How does a small antibody domain hold on to a helical surface where oily and charged side chains sit side by side? That was the problem posed by this site on a DUF4911 domain-containing protein from Thermodesulfobacterium. Its aromatic and aliphatic groups offered surface to bury, but its acidic and basic groups would need partners if they gave up their water.

The target sequence: MRSGYFLVKVNPSQIAFFKFILEGYDHLSSLTILDPKSGLTKIYFYPKNLIFVNDLLEYLKEKLEIEILETSVSFN

The starting binder, a nanobody of 115 residues: QVQLQESGGGLVQPGGSLRLSCAASGSILDIFPMGWYRQPPGKQREWVATIFLGGRTYYADSVKGRFAISRDNAKNTVYLQMNDLKPEDTAVYYCNALDEDGISWGQGTQVTVSS

In silico complex, binder last:
């Protein structure tokens, strides 16, 4: 069960590209588009993958003008 | 878009070792995240390992402690050292890279672990 997420704002013009990249890493996370007009998305992941998903997002911040708004992880 | 060339595959006995190489060429813009995936016979491609520019590495549970990914930034080449190989490691191994145009894949190199 995935119980971690990042809430992320991405440039709306790049949402499709962002989604395609994350689909290449679908073993780590899944992406839900909350509002395509504002670029608001939510990225769910298993807590064990937190650091990997964070590294991926930090790399992508330099390319896609993304902003991480919230991080939530529940360890059980 | 970056071009990737794998090498180093072959036939090896169980318990043996191989080192795969993946040379990246084409774009000179970035050193980017690179990884290894494999496709076993009759199965879907599965993730093996990833290395980021800062050197942090990640491994699938099935290979932790046996495989090591590394990078030679001067040669723009990524390696996969595979130790204690098992028959279930038999697969075509693909290198990939995440560049500015998306995910690029190599052509693959066959690894066969058989007695």
């Amino acid at each position: 069960m995935r119980s971690g997420y990042f809430l992320v704002k991405v440039n709306p013009s790049q949402i499709a590209f962002f989604k395609f990249i994350l689909e290449g890493y679908d073993h780590l996370s899944s992406l839900t588009i909350l509002d395509p007009k504002s670029g608001l998305t939510k990225i769910y992941f298993y807590p064990k993958n937190l650091i990997f998903v964070n590294d991926l997002l930090e790399y992508l911040k330099e390319k896609l003008e993304i902003e991480i708004l919230e991080t939530s992880v529940s360890f059980n | 878009q970056v071009q990737l060339q794998e090498s180093g595959g072959g036939l090896v006995q169980p318990g043996g070792s191989l080192r795969l190489s993946c040379a990246a060429s084409g774009s000179i813009l970035d050193i980017f995240p690179m990884g290894w995936y494999r496709q076993p016979p009759g199965k879907q491609r599965e993730w093996v390992a990833t290395i980021f520019l800062g050197g942090r590495t990640y491994y699938a549970d099935s290979v932790k402690g046996r495989f090591a990914i590394s990078r030679d930034n001067a040669k723009n080449t990524v390696y996969l050292q595979m130790n204690d190989l098992k028959p279930e490691d038999t697969a075509v191994y693909y290198c990939n890279a995440l560049d500015e145009d998306g995910i690029s894949w190599g052509q693959g190199t066959q690894v066969t672990v058989s007695s």

Numbering runs sequentially along each chain, not by an antibody scheme. Every structure and every verdict on binding here came from computation, and nothing was measured.

At the start, the binder's CDR2 loop lay against the target's helical Ile51, Phe52, Asp55 and Leu56, while CDR1 and CDR3 met the target's Tyr59. Each candidate was built from the best design so far, the working design, and compared with it.

## Candidate 1

Introducing Y58T gave a steep decline in predicted binding. The binder's Tyr58, in CDR2, had packed against the target's Ile51 and Phe52 and hydrogen-bonded to its Asp55. With threonine, the model could not place the binder reliably. Threonine has a hydroxyl too, but presumably lacked both the reach and the broad face of the ring.

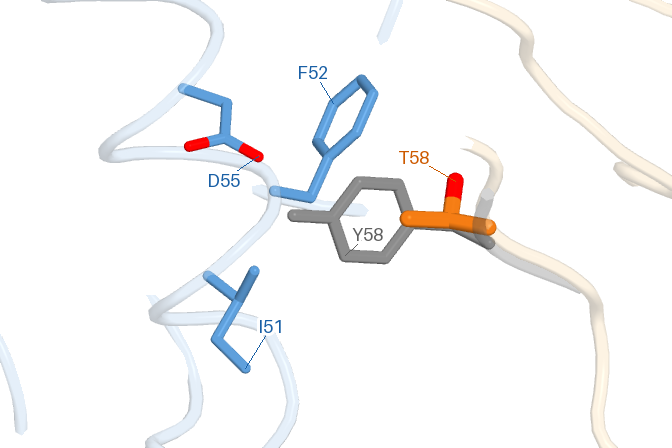
Y58T beside the target's Ile51, Phe52 and Asp55, with the old side chain in gray, the new one in orange and target residues in blue. These views use one predicted model apiece and draw its polar contacts as dashes; the text follows the consensus of the predictions, so the two can differ.

## Candidate 2

Owing to F52M, the modelled complex strengthened. The binder's own Phe52, in CDR2, had rested on the target's Phe52, Asp55 and Leu56, whereas methionine packed only against Asp55. A smaller footprint does not explain a gain, though a flexible chain may have settled against the helix more easily than a rigid ring. This became the working design.

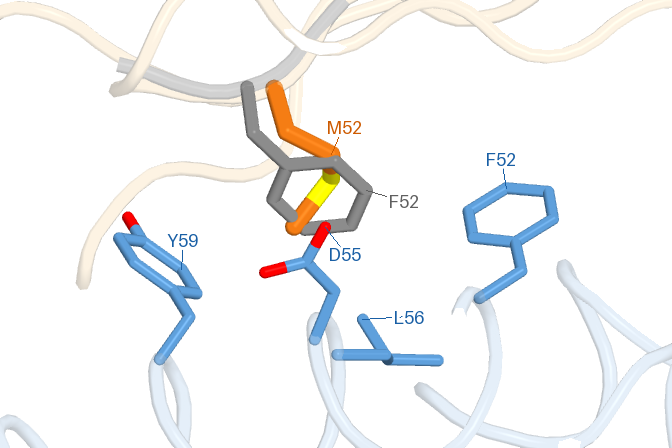
F52M with the target's Phe52, Asp55, Leu56 and Tyr59.

## Candidate 3

Per the model, binding after Y58M moved sharply downward, and no dependable arrangement of the complex emerged. Methionine is long and hydrophobic, but it has neither the flat ring that the binder's Tyr58 laid on the target's Ile51 and Phe52 nor a hydroxyl for Asp55. Hydrophobicity alone was apparently not enough.

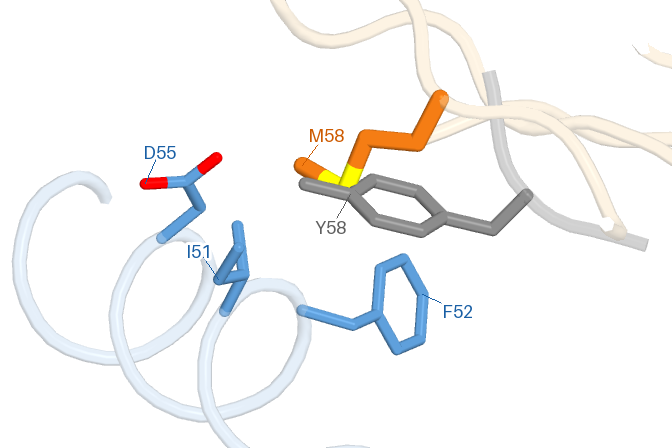
Y58M with the target's Ile51, Phe52 and Asp55.

## Candidate 4

The prediction for T50K was a major setback. The binder's Thr50, in CDR2, had sat against the target's Phe52, and with lysine the docking became uncertain. A long, charged side chain was probably hard to accommodate where a compact, neutral one had met an aromatic ring.

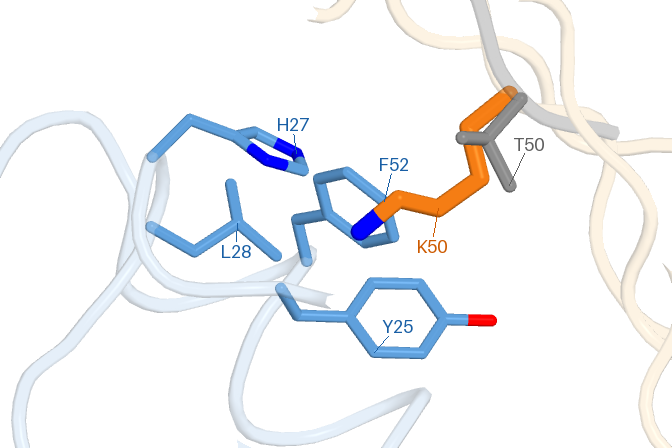
T50K laid onto the earlier design's pose, with the target's Tyr25, His27, Leu28 and Phe52.

## Candidate 5

With L98F came a large decline in predicted binding. The binder's Leu98, in CDR3, had nestled among the target's Ile21, Tyr25 and Tyr59, with a backbone hydrogen bond to Tyr59. The phenylalanine variant found no convincing binding mode. The ring suited these neighbours chemically, so its size and shape were the likelier problem.

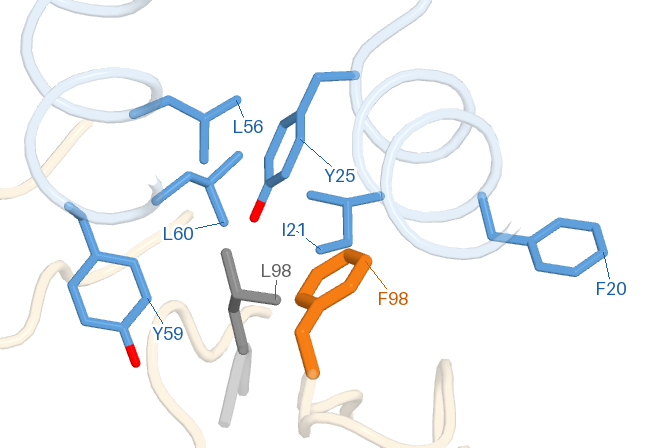
L98F among the target's Phe20, Ile21, Tyr25, Leu56, Tyr59 and Leu60.

## Candidate 6

Under R56S+Y58R+I103V, the computed complex weakened greatly and lost any well-defined geometry. The binder's Arg56, in CDR2, had packed on the target's Ile51 and formed a salt bridge with Asp55, which Tyr58 also bonded. In CDR3, Ile103 had leaned on the target's Tyr25. With all three changed together, the blame could not be divided from this candidate alone.

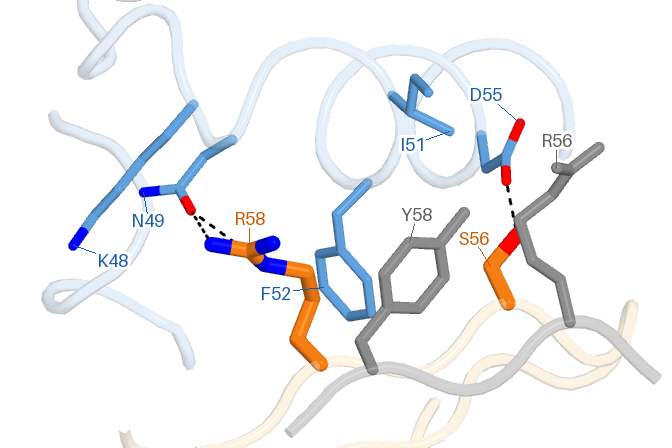
Y58R and R56S with the target's Lys48, Asn49, Ile51, Phe52 and Asp55.

## Candidate 7

After L53F, modelled binding moved downward relative to the working design. The binder's Leu53, in CDR2, had packed against the target's Tyr59, and phenylalanine did the same. The contacts left the decline unexplained, but pairing one aromatic ring with another brought no predicted benefit here.

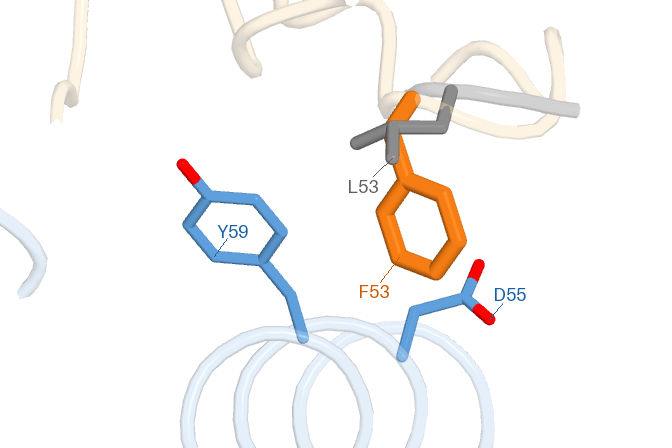
L53F with the target's Asp55 and Tyr59.

## Candidate 8

For M52L, the computed verdict was a severe setback. The binder's Met52 had lain against the target's Asp55, while leucine left the binder without a trustworthy placement. The two are similar in size and both hydrophobic, which pointed to shape. Perhaps this spot accepted a slender chain or, less well, a flat ring, but not leucine's forked tip.

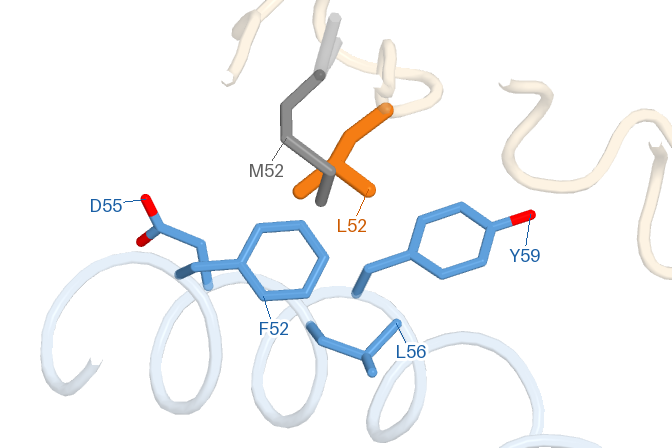
M52L with the target's Phe52, Asp55, Leu56 and Tyr59.

## Candidate 9

Introducing Y58R by itself produced a steep decline in predicted binding, with no settled pose. In principle, arginine could have paired with the target's Asp55. But the binder's Arg56 already did so, and arginine probably could not reproduce tyrosine's fit against the target's Ile51 and Phe52. This mutation alone would have been enough to sink candidate 6.

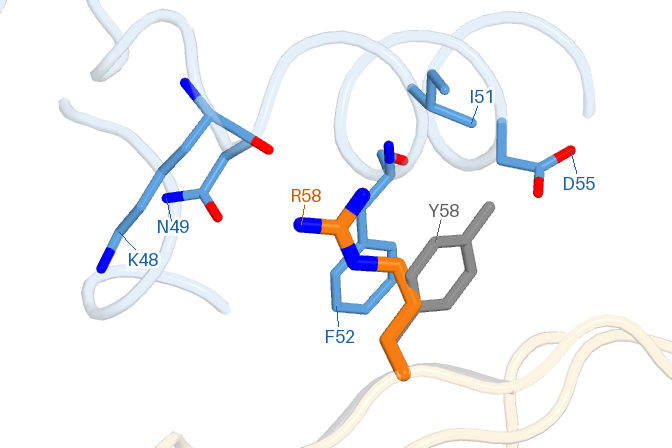
Y58R laid onto the earlier design's pose, with the target's Lys48, Asn49, Ile51, Phe52 and Asp55.

## Candidate 10

Owing to P33A+Y58N+E100D, the modelled complex weakened drastically, and its arrangement was left in doubt. The binder's Pro33, in CDR1, had packed on the target's Tyr59, while Glu100, in CDR3, had only grazed Phe17. Given the earlier results, losing Tyr58 was the natural suspect, although this combination could not establish that.

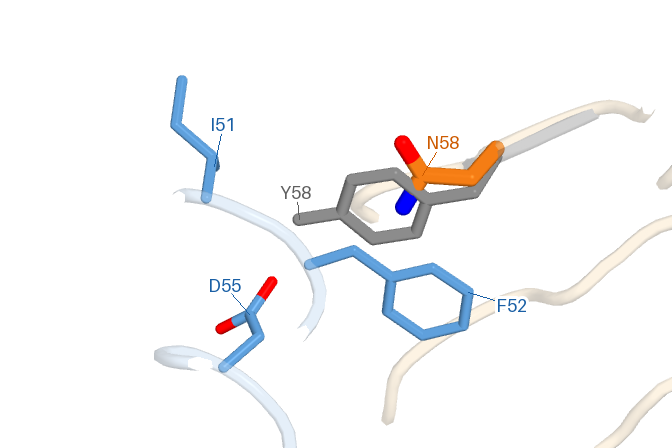
Y58N laid onto the earlier design's pose, with the target's Ile51, Phe52 and Asp55.

## Candidate 11

Per the model, binding after P33I+R56Y+L98P fell a long way, and no credible docking remained. The binder's Pro33 and Leu98 had both met the target's Tyr59, and Arg56 had paired with Asp55. Tyrosine cannot supply that positive charge, and proline both restricts the backbone and removes its amide hydrogen. Any of the three mutations could have contributed.

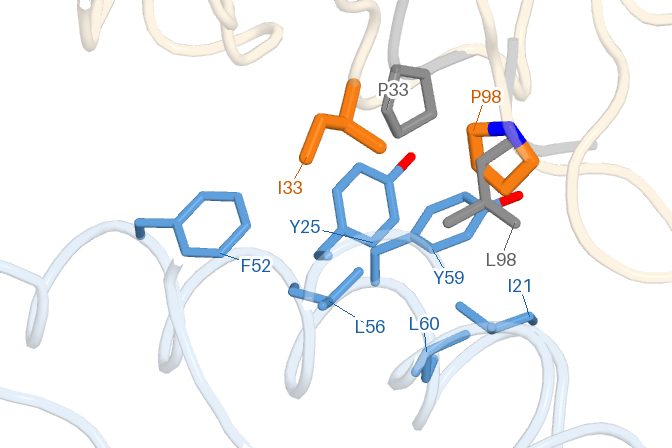
L98P and P33I with the target's Ile21, Tyr25, Phe52, Leu56, Tyr59 and Leu60.

## Candidate 12

The prediction for Y58K was a large setback, with the binder's position unresolved. Like arginine, lysine offered a positive charge near the target's Asp55 but no aromatic ring for Ile51 and Phe52. An attractive charge did not seem to make up for tyrosine's packing and hydrogen bond.

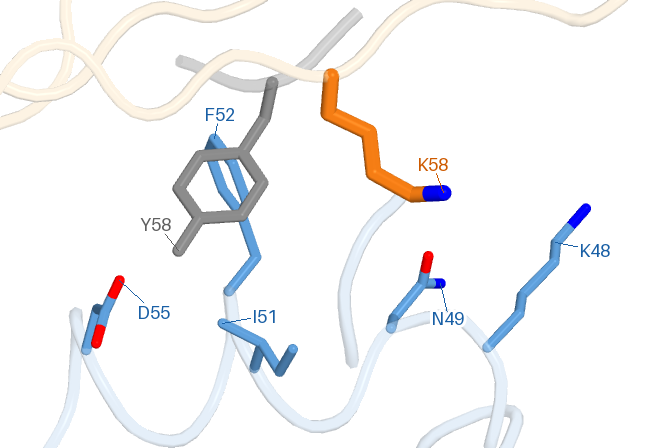
Y58K with the target's Lys48, Asn49, Ile51, Phe52 and Asp55.

## Candidate 13

Introducing T50V+G54N+I103M brought an improvement in predicted binding. The binder's Val50, shaped like threonine but fully nonpolar, kept the contact with the target's Phe52 and added Tyr25. In CDR2, Gly54 had made no lasting contact, whereas Asn54 hydrogen-bonded to the target's Asp55. Met103 packed on the target's Tyr25, as isoleucine had.

The framework contacts shifted too. The binder's Tyr37 now touched the target's Gly24, and Trp47 left His27 to pack on Tyr25 and make a backbone hydrogen bond with Asp26. The binder's Leu98, meanwhile, lost touch with Tyr25. Better burial and the added hydrogen bond were plausible causes, but no mutation was tested alone. All three entered the working design.

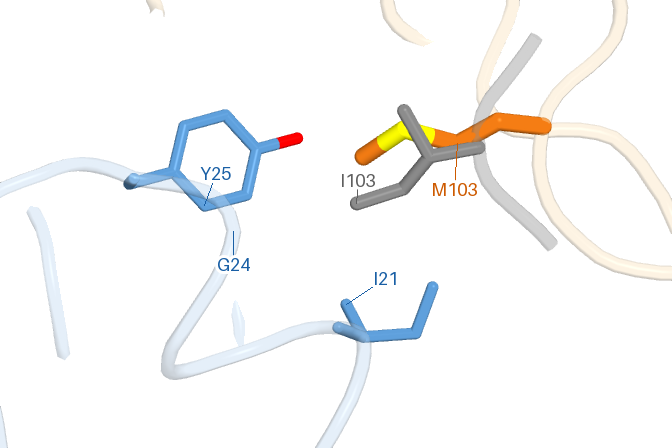
I103M with the target's Ile21, Gly24 and Tyr25.

## Candidate 14

Through R56S alone, the computed complex weakened severely, and the model no longer settled on a pose. Serine is too short to copy arginine's packing on the target's Ile51 and has no charge for a salt bridge with Asp55. The binder's Asn54 and Tyr58 were still available as partners for that aspartate, yet apparently could not compensate.

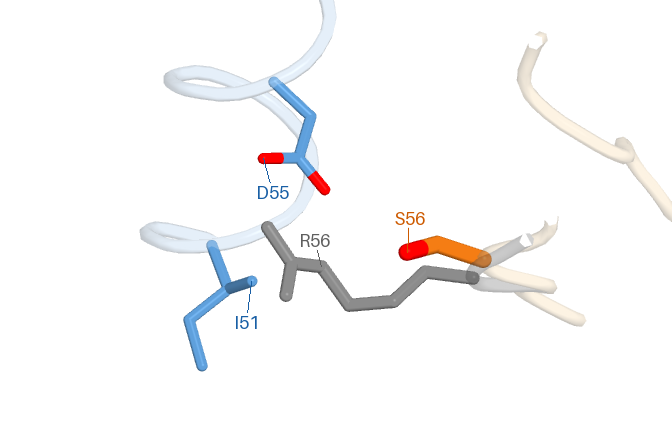
R56S with the target's Ile51 and Asp55.

## Candidate 15

After Y58N, modelled binding dropped far below that of the working design. This time a pose survived and showed what was missing. The binder's Asn58 still touched the target's Phe52, but the packing on Ile51 and Asp55 was gone, as was the hydrogen bond to Asp55. The binder's Trp47 also traded the target's Phe52 for Leu28. A short polar group seemed unable to span what tyrosine had.

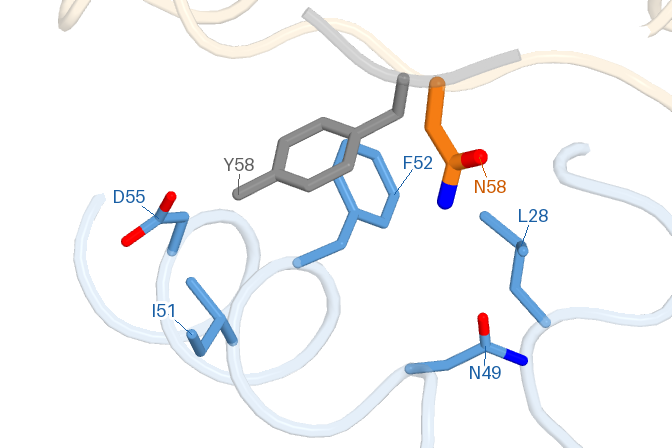
Y58N with the target's Leu28, Asn49, Ile51, Phe52 and Asp55.

## Candidate 16

For L98I, the computed verdict was a setback. The binder's Ile98 kept the packing on the target's Ile21 and the backbone hydrogen bond to Tyr59, but exchanged packing on Tyr59 for Tyr25. The binder's Met103 also gained a contact with the target's Phe20. Moving the branch nearer the backbone may have spoiled the fit against Tyr59. Together with the phenylalanine result, this suggested a preference for leucine's particular shape.

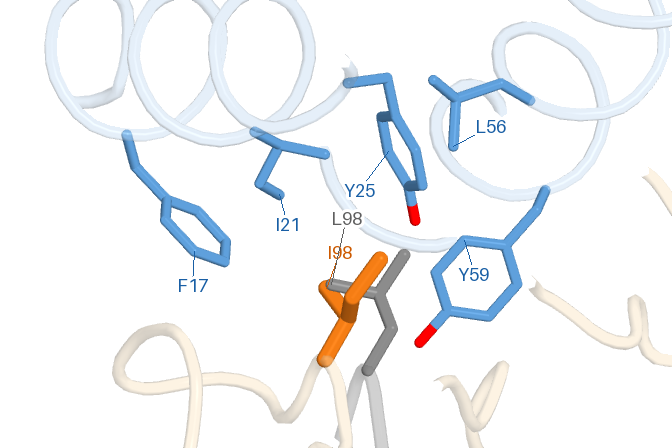
L98I among the target's Phe17, Ile21, Tyr25, Leu56 and Tyr59.

## Candidate 17

Introducing D30Q gave an improvement in predicted binding. Neither aspartate nor glutamine at this CDR1 position of the binder made a persistent contact with the target, so the contacts could not account for it. Removing a negative charge might have altered the loop or the longer-range electrostatics, but that was conjecture. The mutation joined the working design.

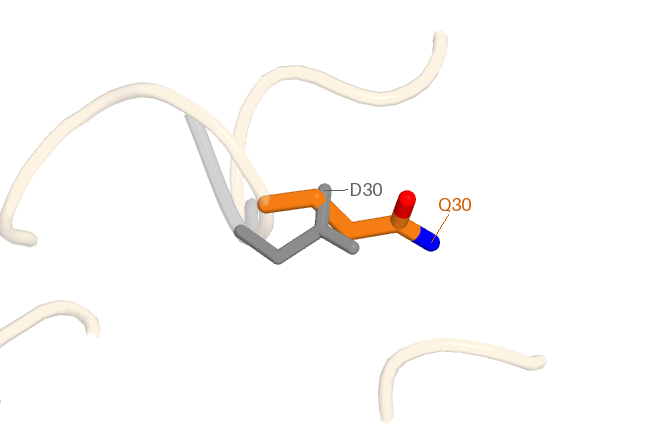
D30Q, with no target residue near enough to be drawn.

## Candidate 18

Owing to D99Y, the modelled complex weakened greatly. The binder's Asp99, in CDR3, had only brushed the target's Tyr59, and tyrosine did no more. The contacts gave no explanation, though the aspartate may have helped shape the loop that presented its neighbour, Leu98.

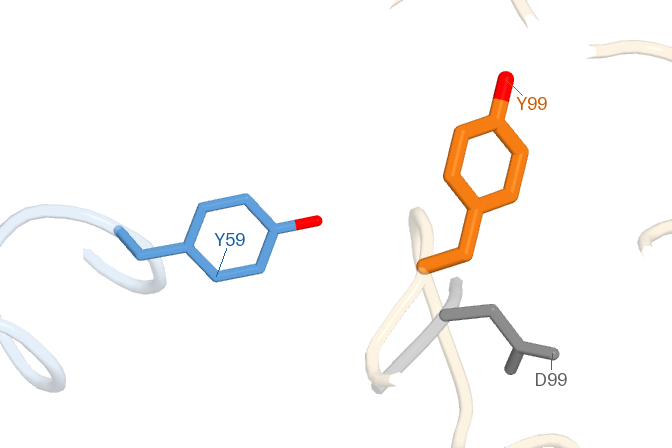
D99Y with the target's Tyr59.

## The final design and its lessons

The best design overall was candidate 17, carrying D30Q+T50V+F52M+G54N+I103M. Its predicted binding was far better than that of the starting nanobody, although confidence in the modelled interface was only moderate.

Its sequence: QVQLQESGGGLVQPGGSLRLSCAASGSILQIFPMGWYRQPPGKQREWVAVIMLNGRTYYADSVKGRFAISRDNAKNTVYLQMNDLKPEDTAVYYCNALDEDGMSWGQGTQVTVSS

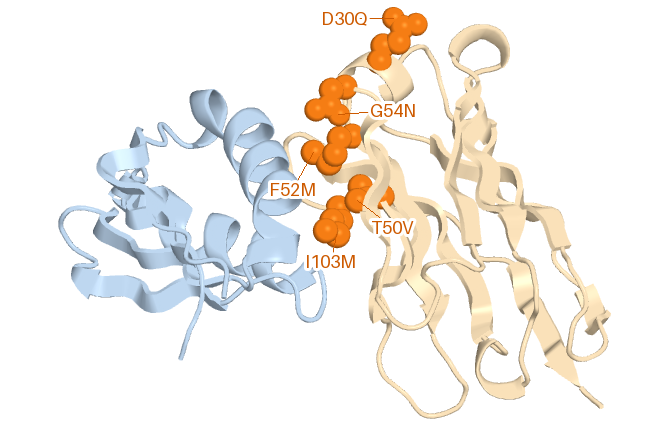
The whole final complex, with the target in pale blue, the binder in pale orange and the side chains that differ from the start as orange spheres.

So what did this target want? Above all, the predictions favored a combination of packing and polar pairing around its Ile51, Phe52 and Asp55. The binder's Tyr58 supplied a ring and a hydroxyl, and no replacement tried came close. Its Arg56 supplied a long chain and a salt bridge. Beside them, the predictions favored flexible methionine at binder position 52, which in the final model lay on the target's Asp55 and Leu56.

A second, hydrophobic patch centred on the target's Ile21, Tyr25 and Tyr59, where the predictions favored leucine at binder positions 53 and 98, with Pro33 also resting on Tyr59. Compact Val50, hydrogen-bonding Asn54 and flexible Met103 were favored as a set, and Gln30 helped for reasons unknown. In the framework, the binder's Tyr37 and Trp47 held the target's stretch from Gly24 to Asp26, and Asp61 paired with the target's Lys48 despite the like charge of the binder's Lys64 nearby. None of those framework positions was varied.

The predictions argued against replacing the binder's Tyr58, stripping Arg56 of its length and charge, putting lysine at position 50, or adding aromatic bulk at 53, 98 or 99. They also warned against trusting conservative swaps such as M52L and L98I: on this surface, shape appeared to matter as much as hydrophobicity.